# Side-chain swaps in a minibinder against a bacterial GCN5-related N-acetyltransferase

The starting design is a 78-residue, two-helix minibinder, set against a bacterial GCN5-related N-acetyltransferase.

Target sequence: MAINIIPLQKDSYQDIIQVWEASVRATHSFLSEADIQFYKPLILNQYLDQLSLFGILDHANKLAGFIGIEGVKIQMLFVHPDNFQQGVGRALCMYSVEELGICQVDVNEDNPGACLFYSKLGFKIAGRSPLDESGKPFPILHLAI

Starting design: SRRRERRERLLEEYREFQEFAQEQIAWIREQAQEVQRSDEEEREKRRALRSLLRMLMDIRRFGSGFYEALIEALEEEE

Folding the sequences together gives this model.
Amino acid sequence: MAINIIPLQKDSYQDIIQVWEASVRATHSFLSEADIQFYKPLILNQYLDQLSLFGILDHANKLAGFIGIEGVKIQMLFVHPDNFQQGVGRALCMYSVEELGICQVDVNEDNPGACLFYSKLGFKIAGRSPLDESGKPFPILHLAI
Amino acid sequence: SRRRERRERLLEEYREFQEFAQEQIAWIREQAQEVQRSDEEEREKRRALRSLLRMLMDIRRFGSGFYEALIEALEEEE
């Protein structure tokens, strides 16, 4: 099956936030129910407008997954649980690299699995920050392809 | 099988990162609530909330698409 990636506009925002919610509930995410209810309206009303959004529709023309780009970074990458194991996340990630020219990701140094994943996609270590974005001592590796 | 073992290892690494992620998520929520309750102008509130939401999304193992793509990349071994 050919995977076709399309740009998403404001008329898709309700679908986007539903995919986000379903995804975070299904994936052993770090968000409690209270966190989900707190962040959901903020993401919908304050954050999606800042992103270039692209998605994949399933066979029923429902949103299967989406990617959100800000500048040179992937900021959101979510797949609806009904579409896991169908290559949706990989297709969206590779689209951002190959078609959108996104060549940078950040990972916590303490997560060697994430480092292995990006190395397999061709990313290399380009730098290191000893503090995370909040100023805490959780070093960040800056990966580039 | 090798595929099941790789998935289980990936899930365990995800859970090992969990404690760090939970502290960040809680801090971000606390800061966002403070912004919402503040006397700041609406434009400044929006800017602050957007910055905090970027931090939330920067928790790299947060999105299911990264998780799915990671599993598939590991499964390409042999």

The binder's first helix lies across target Phe30, Phe38 and Tyr39. Its second runs from target Tyr47 past Met76 and Phe78 to Phe117. Every structure and binding effect here is computed, not measured.

Each mutant is built on the incumbent, the best design so far, and compared with it. Swaps always refer to the binder.

## R60L and Y67H

Neither Arg60 nor Tyr67 holds a steady contact with the target. What happens when they become leucine and histidine?

Prediction: The pair is expected to enhance affinity and is kept. Leu60 nestles against target His28, Phe30 and Phe78, while His67 meets target Thr27 and Phe84. Leucine probably suits this aromatic pocket better than charged arginine. The pose also shifts, moving binder Phe62 away from target Phe78.

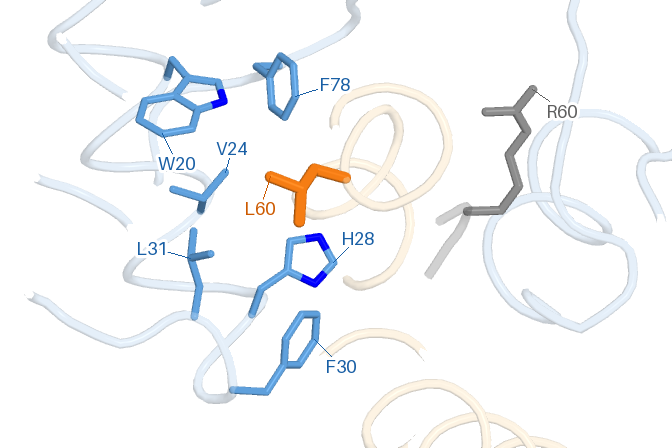
R60L near target Trp20, His28, Phe30 and Phe78, with the old binder overlaid on the new pose, the old side chain gray, the new orange and target residues blue. The close-ups each come from a single predicted structure, whose polar contacts are dashed; only those that persist from model to model count as bonds in the text.

## D58Q and F62D

Asp58 grazes target Gln75 and Asn108, and Phe62 now rests on target Leu77, Gly113 and Ala114. How do glutamine and aspartate compare?

Prediction: The modelled interaction gets stronger, making this mutant the incumbent. Asp62 hydrogen-bonds to target Tyr118 and pairs backbones with target Leu77, whereas Gln58 makes only glancing contacts. The new polar bonds may outweigh the lost ring.

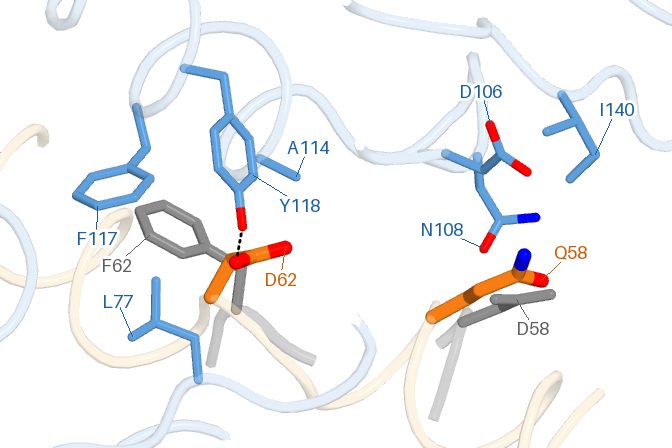
F62D and D58Q beside target Leu77, Asn108, Ala114 and Tyr118.

## R29K, S64Q and I71H

Arg29 forms a salt bridge with target Asp35, Ser64 touches target Phe84, and Ile71 touches target Gln85. What follows from swapping all three?

Prediction: Predicted binding is improved, and all three carry forward. Lys29 preserves the salt bridge, His71 loosens its contact, and Gln64 hydrogen-bonds to target Ser23. Glutamine's longer reach may help, though no swap is isolated.

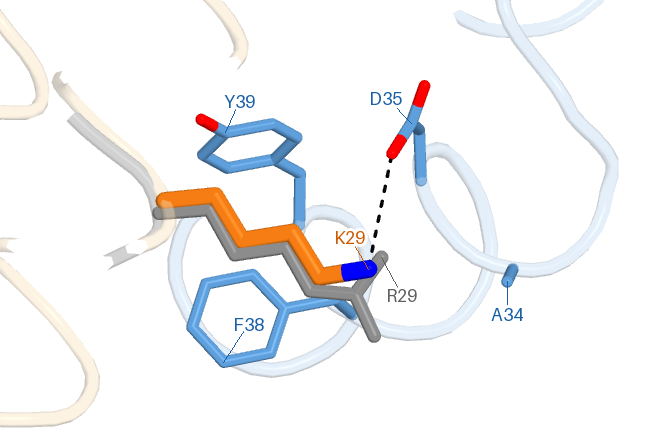
R29K among target Ala34, Asp35, Phe38 and Tyr39.

## K29R and M57R

Lys29 pairs with target Asp35, and Met57 sits among target Trp20, Ile43, Tyr47, Met76 and Phe78. How does arginine fare at both positions?

Prediction: This mutant is far inferior by the score. Arg29 reproduces lysine's contacts, but Arg57 hydrogen-bonds to target Tyr47 and abandons the rest of the cluster. Replacing a greasy anchor with a charge is the likely cost.

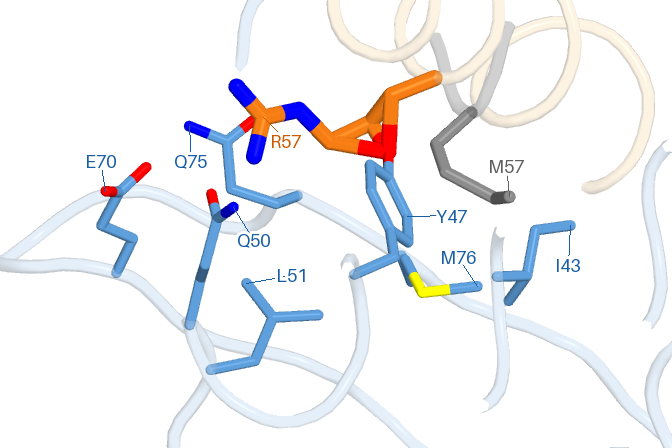
M57R near target Ile43, Tyr47, Gln75 and Met76.

## Y14F, F17T and Q18G

Tyr14 hydrogen-bonds to the backbone of target Thr27, Phe17 contacts target His28 and Asn111, and Gln18 leans on target Phe30. What does trimming them do?

Prediction: The change is computed to be unfavorable. Phe14 lacks the bonding hydroxyl, Thr17 retains only target Asn111, and Gly18 scarcely reaches the target. Glycine may also destabilize the helix.

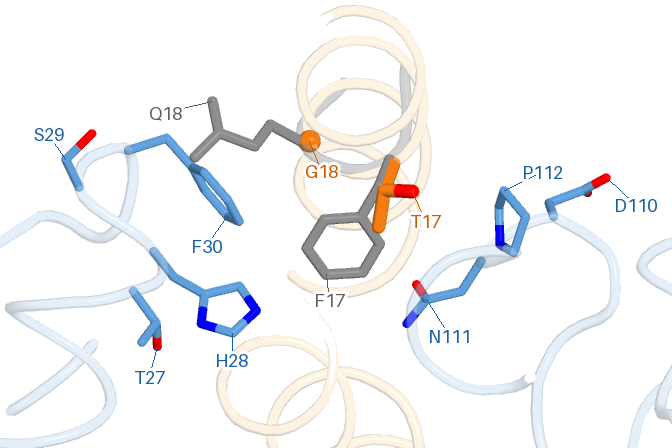
F17T and Q18G beside target His28, Phe30 and Asn111.

## F20L, L56Y and G63H

Phe20 lies against target Asn108 and Phe138, Leu56 touches target Tyr39, and Gly63 skims target Thr27 and His28. What is the effect of this trio?

Prediction: The modelled interaction gets much weaker. Tyr56 adds target Trp20 and His63 bonds to the backbone of target Thr27, but Leu20 has no steady partner. Binder Tyr14 also loses its hydrogen bond, so the added bulk may displace existing contacts.

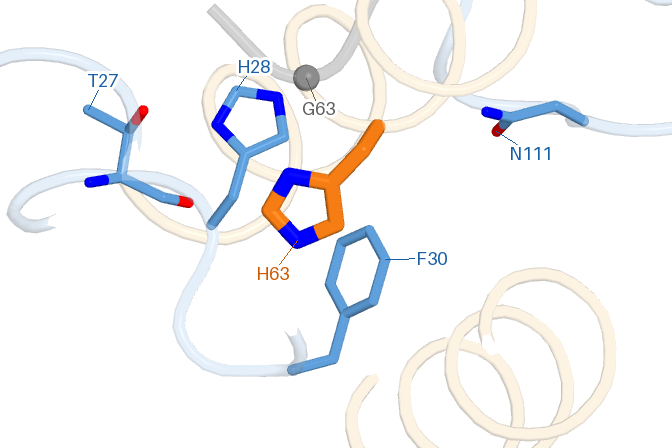
G63H next to target Thr27, His28, Phe30 and Asn111.

## A21V and M57F

Ala21 sits against target Phe30, and Met57 occupies the hydrophobic cluster. How do larger nonpolar side chains perform?

Prediction: They are expected to reduce affinity. Val21 slips off target Phe30, and Phe57 keeps most of methionine's partners but, like arginine, misses target Trp20. A flexible, nonpolar chain may fit that space best.

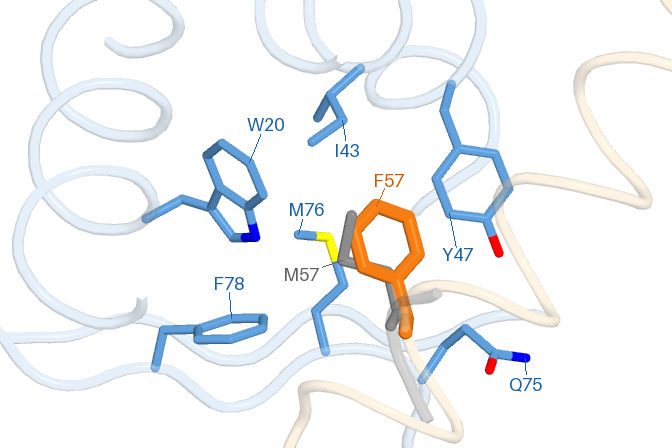
M57F among target Trp20, Ile43, Tyr47, Met76 and Phe78.

## E13Q and Q33F

Glu13 brushes target Pro112 and Gly113, while Gln33 rests on target Phe38. What do glutamine and phenylalanine bring?

Prediction: Predicted binding is essentially unchanged, so the incumbent stays. Gln13 settles on target Pro112, and Phe33 keeps the same partner. These peripheral positions seem tolerant.

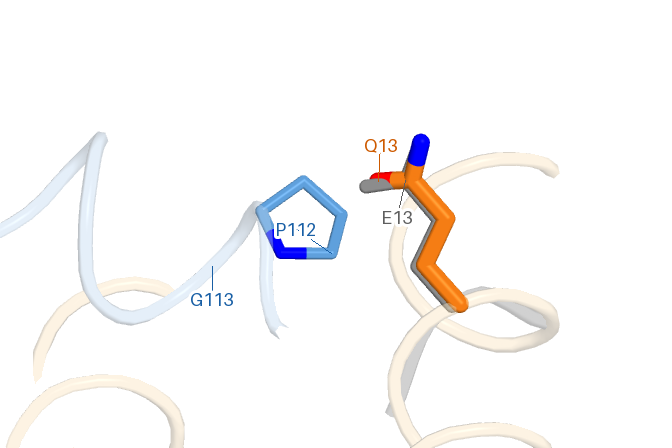
E13Q beside target Pro112 and Gly113.

## A21F and Q24D

Ala21 contacts target Phe30, and Gln24 contacts target Phe138. What comes of introducing a ring and an acid?

Prediction: The mutant is inferior by the score. Asp24 gains a salt bridge with target Lys136, but Phe21 turns to target Asn108, which binder Phe20 no longer touches. The ring may be crowding its neighbor.

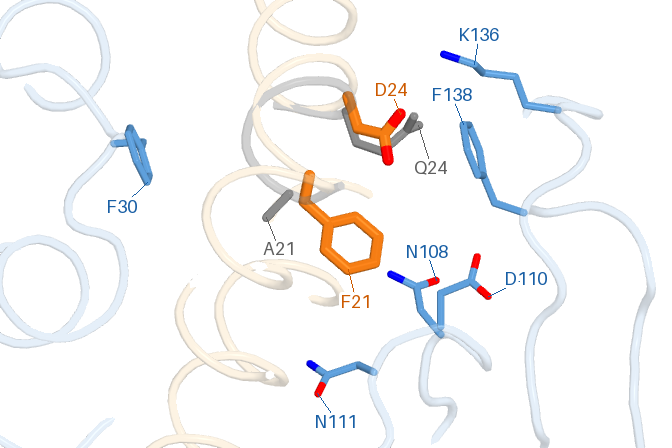
Q24D and A21F near target Phe30, Asn108, Lys136 and Phe138.

## A21S, R61W and Q64R

Ala21 touches target Phe30, Arg61 hydrogen-bonds to the backbone of target Ile74, Gln75 and Asp106, and Gln64 bonds to target Ser23. How does replacing them turn out?

Prediction: Predicted binding is reduced. Ser21 holds its contact, while Trp61 and Arg64 both swing toward target Phe117. Losing arginine's bonds to the target strands is a plausible cause.

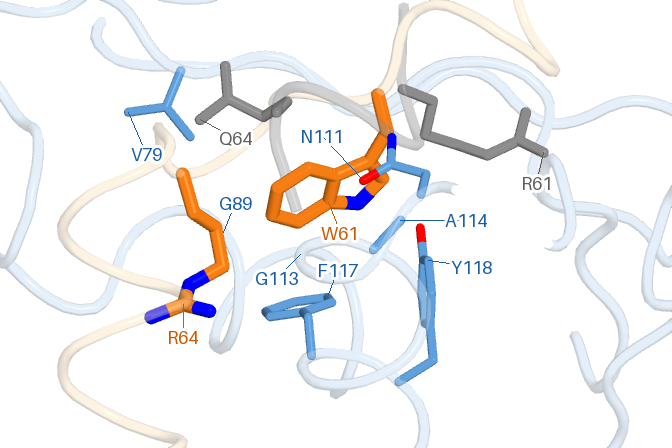
R61W and Q64R near target Gly113, Ala114, Phe117 and Tyr118.

## F20R, S51P, Q58M and Q64F

Phe20 touches target Asn108 and Phe138. Ser51, Gln58 and Gln64 hydrogen-bond to target Glu133, Asn108 and Ser23, respectively. What is the net effect of changing all four?

Prediction: The score is about level, and the incumbent stands. Arg20 keeps target Phe138 and forms a salt bridge with target Asp110. Pro51 loses serine's bond, while Met58 reaches target Val107 and Ile140, and Phe64 meets target Leu77, Phe84 and Phe117. New contacts may offset the lost hydrogen bonds.

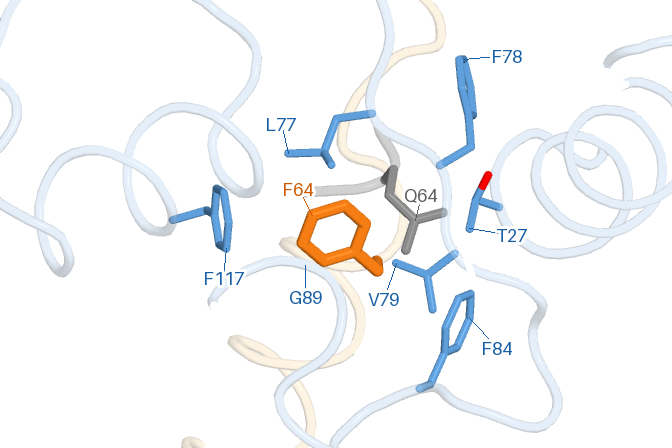
Q64F among target Leu77, Val79, Phe84 and Phe117.

## F17W, M55H, G65A and F66H

Phe17 contacts target His28 and Asn111, and Met55 lies on target Glu133 and Ser134. Gly65 grazes target Phe117, and Phe66 covers target Gly113 and Ala114. How does this set fare?

Prediction: It is computed to be favorable and becomes the incumbent. Trp17 spans target Asn108 and Asn111, and Ala65 tucks against target Ala114, Phe117 and Tyr118. His55 hydrogen-bonds to target Asp132 and Ser134, and His66 to target Asn111. Histidine plausibly suits these polar loops, but the credit cannot be divided.

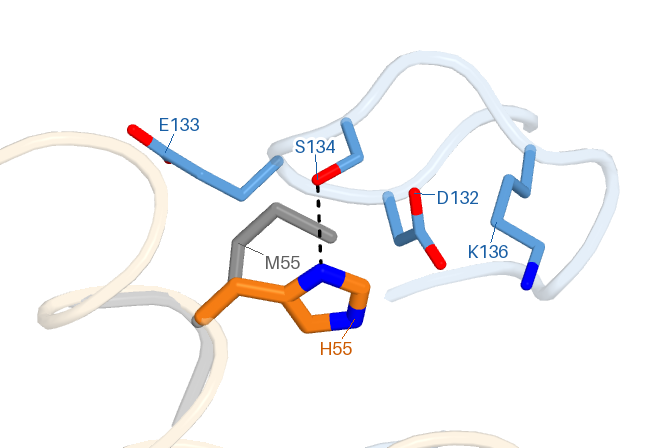
M55H beside target Asp132, Glu133 and Ser134.

## W17Y, F20V, R50G and R61Y

Trp17 contacts target Asn108 and Asn111, and Phe20 contacts target Phe138. Arg50 bonds to the target backbone at Gln46, and Arg61 at Gln75 and Asp106. What do these replacements do?

Prediction: They are expected to reduce affinity sharply. Tyr17 broadens its contacts and Val20 keeps its partner, but Gly50 loses the bond to target Gln46 and Tyr61 the bond to target Gln75. As with tryptophan, a ring at 61 probably cannot reproduce arginine's hydrogen bonding.

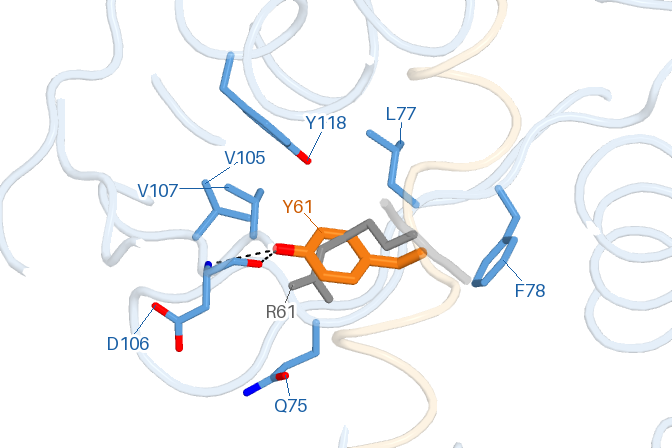
R61Y among target Gln75, Phe78, Val105 and Asp106.

## I25V, S51P and H55M

Ile25 rests on target Phe30, Leu31 and Tyr39, while Ser51 and His55 hydrogen-bond to the target loop around Glu133. How much do these swaps matter?

Prediction: The modelled interaction holds roughly steady, and nothing is adopted. Val25 gives up target Leu31, Pro51 hardly reaches the loop, and Met55 lies against it without hydrogen bonds. Those bonds therefore appear dispensable.

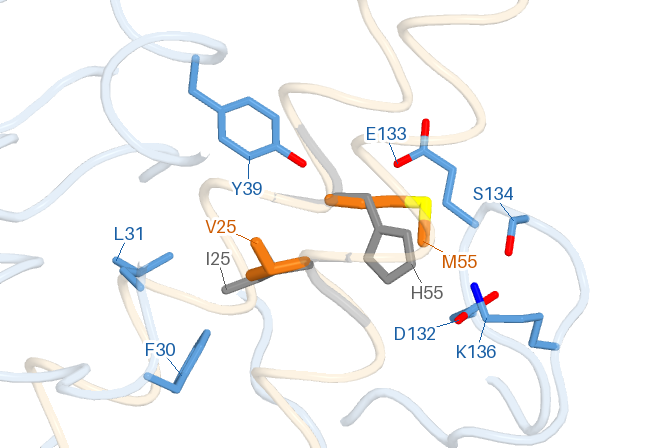
I25V and H55M with target Phe30, Leu31, Tyr39, Glu133 and Ser134.

## L56A, E75D and E76D

Leu56 touches target Tyr39, Glu75 touches target Gln85, and Glu76 forms a salt bridge with target Lys120. What if all three are shortened?

Prediction: Little changes in predicted binding, so the incumbent remains. Ala56 still reaches target Tyr39, while both aspartates nearly lose their partners. The helix's end seems to contribute little.

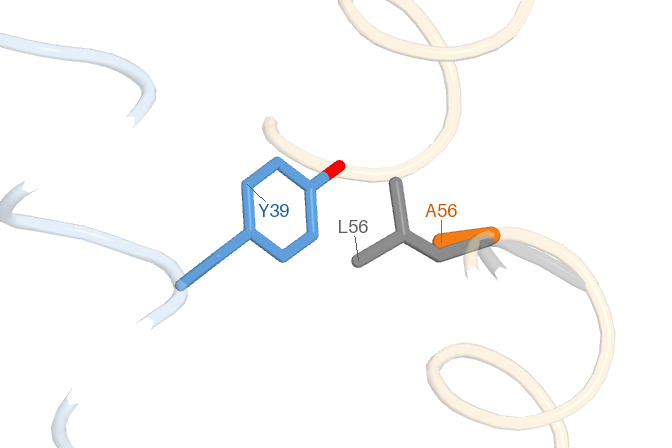
L56A next to target Tyr39.

## F20P and G63A

Phe20 lies on target Phe138, and Gly63 skims target His28 and Asn111. What happens with proline and alanine?

Prediction: The pair is computed to be unfavorable. Pro20 keeps its partner and Ala63 makes only faint contacts, which explains little. Proline may distort the helix, or position 63 may lack room.

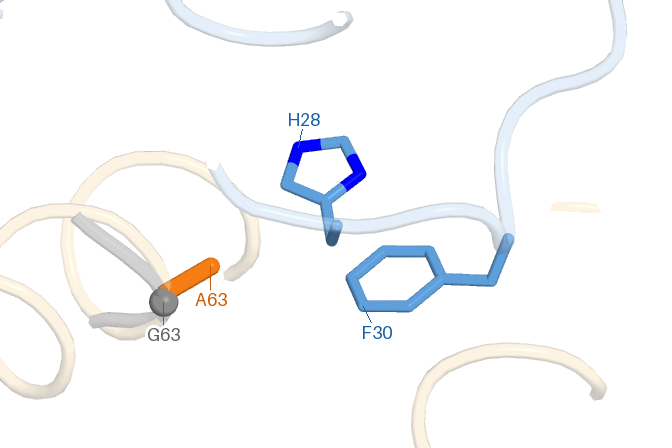
G63A near target His28 and Phe30.

## Q18M and L60Q

Gln18 touches target Phe30 and bonds to the backbone of target Thr27, while Leu60 sits among target Trp20, Val24, His28 and Phe78. Where do these swaps lead?

Prediction: Predicted binding is greatly reduced. Met18 has no steady contact, and Gln60 stays in the pocket, hydrogen-bonding to target Trp20. Both the lost contacts at 18 and burying a polar amide could be responsible.

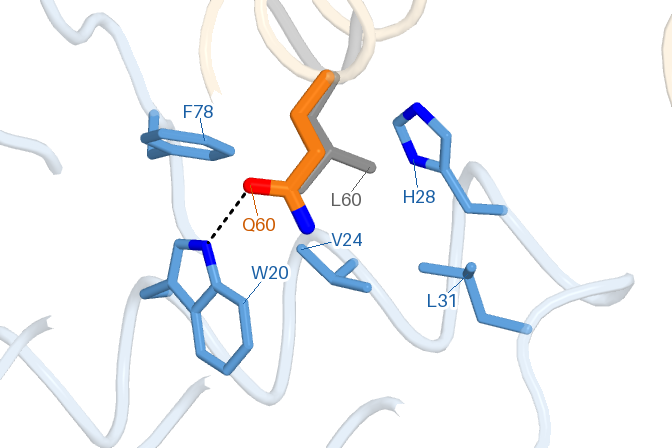
L60Q among target Trp20, Val24, His28 and Phe78.

## What this target wants from a binder

The best design carries R60L, Y67H, D58Q, F62D, R29K, S64Q, I71H, F17W, M55H, G65A and F66H. It is far superior to the start by the score, with a confidently predicted interface.

Final design: SRRRERRERLLEEYREWQEFAQEQIAWIKEQAQEVQRSDEEEREKRRALRSLLRHLMQILRDGQAHHEALHEALEEEE

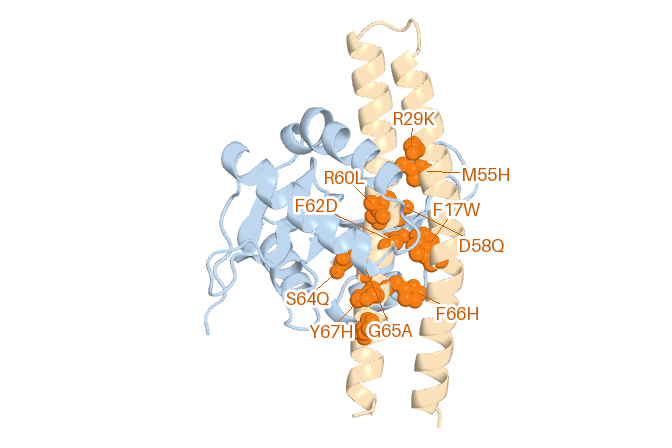
The final complex, with the target pale blue, the binder pale orange and side chains that differ from the start as orange spheres.

The predictions favor nonpolar anchors, binder Met57 and Leu60, against target Trp20 and Phe78, with binder Arg61 bonding to the nearby strand backbone. Around them, they favor binder Asp62 and His66 near target Asn108 and Asn111, alanine at 65, a large aromatic at 17, glutamine at 18 and a positive charge at 29 facing target Asp35. Binder positions 13, 33, 51, 55, 75 and 76 look more forgiving.

Because the swaps come in groups, the cautions are inferences. The predictions argue against polar or charged residues at binder positions 57 and 60, rings at 57 and 61, enlarging Ala21 or Gly63, and introducing glycine at 18 or 50. Extra hydrogen bonds do not reliably make up for disturbing the central fit.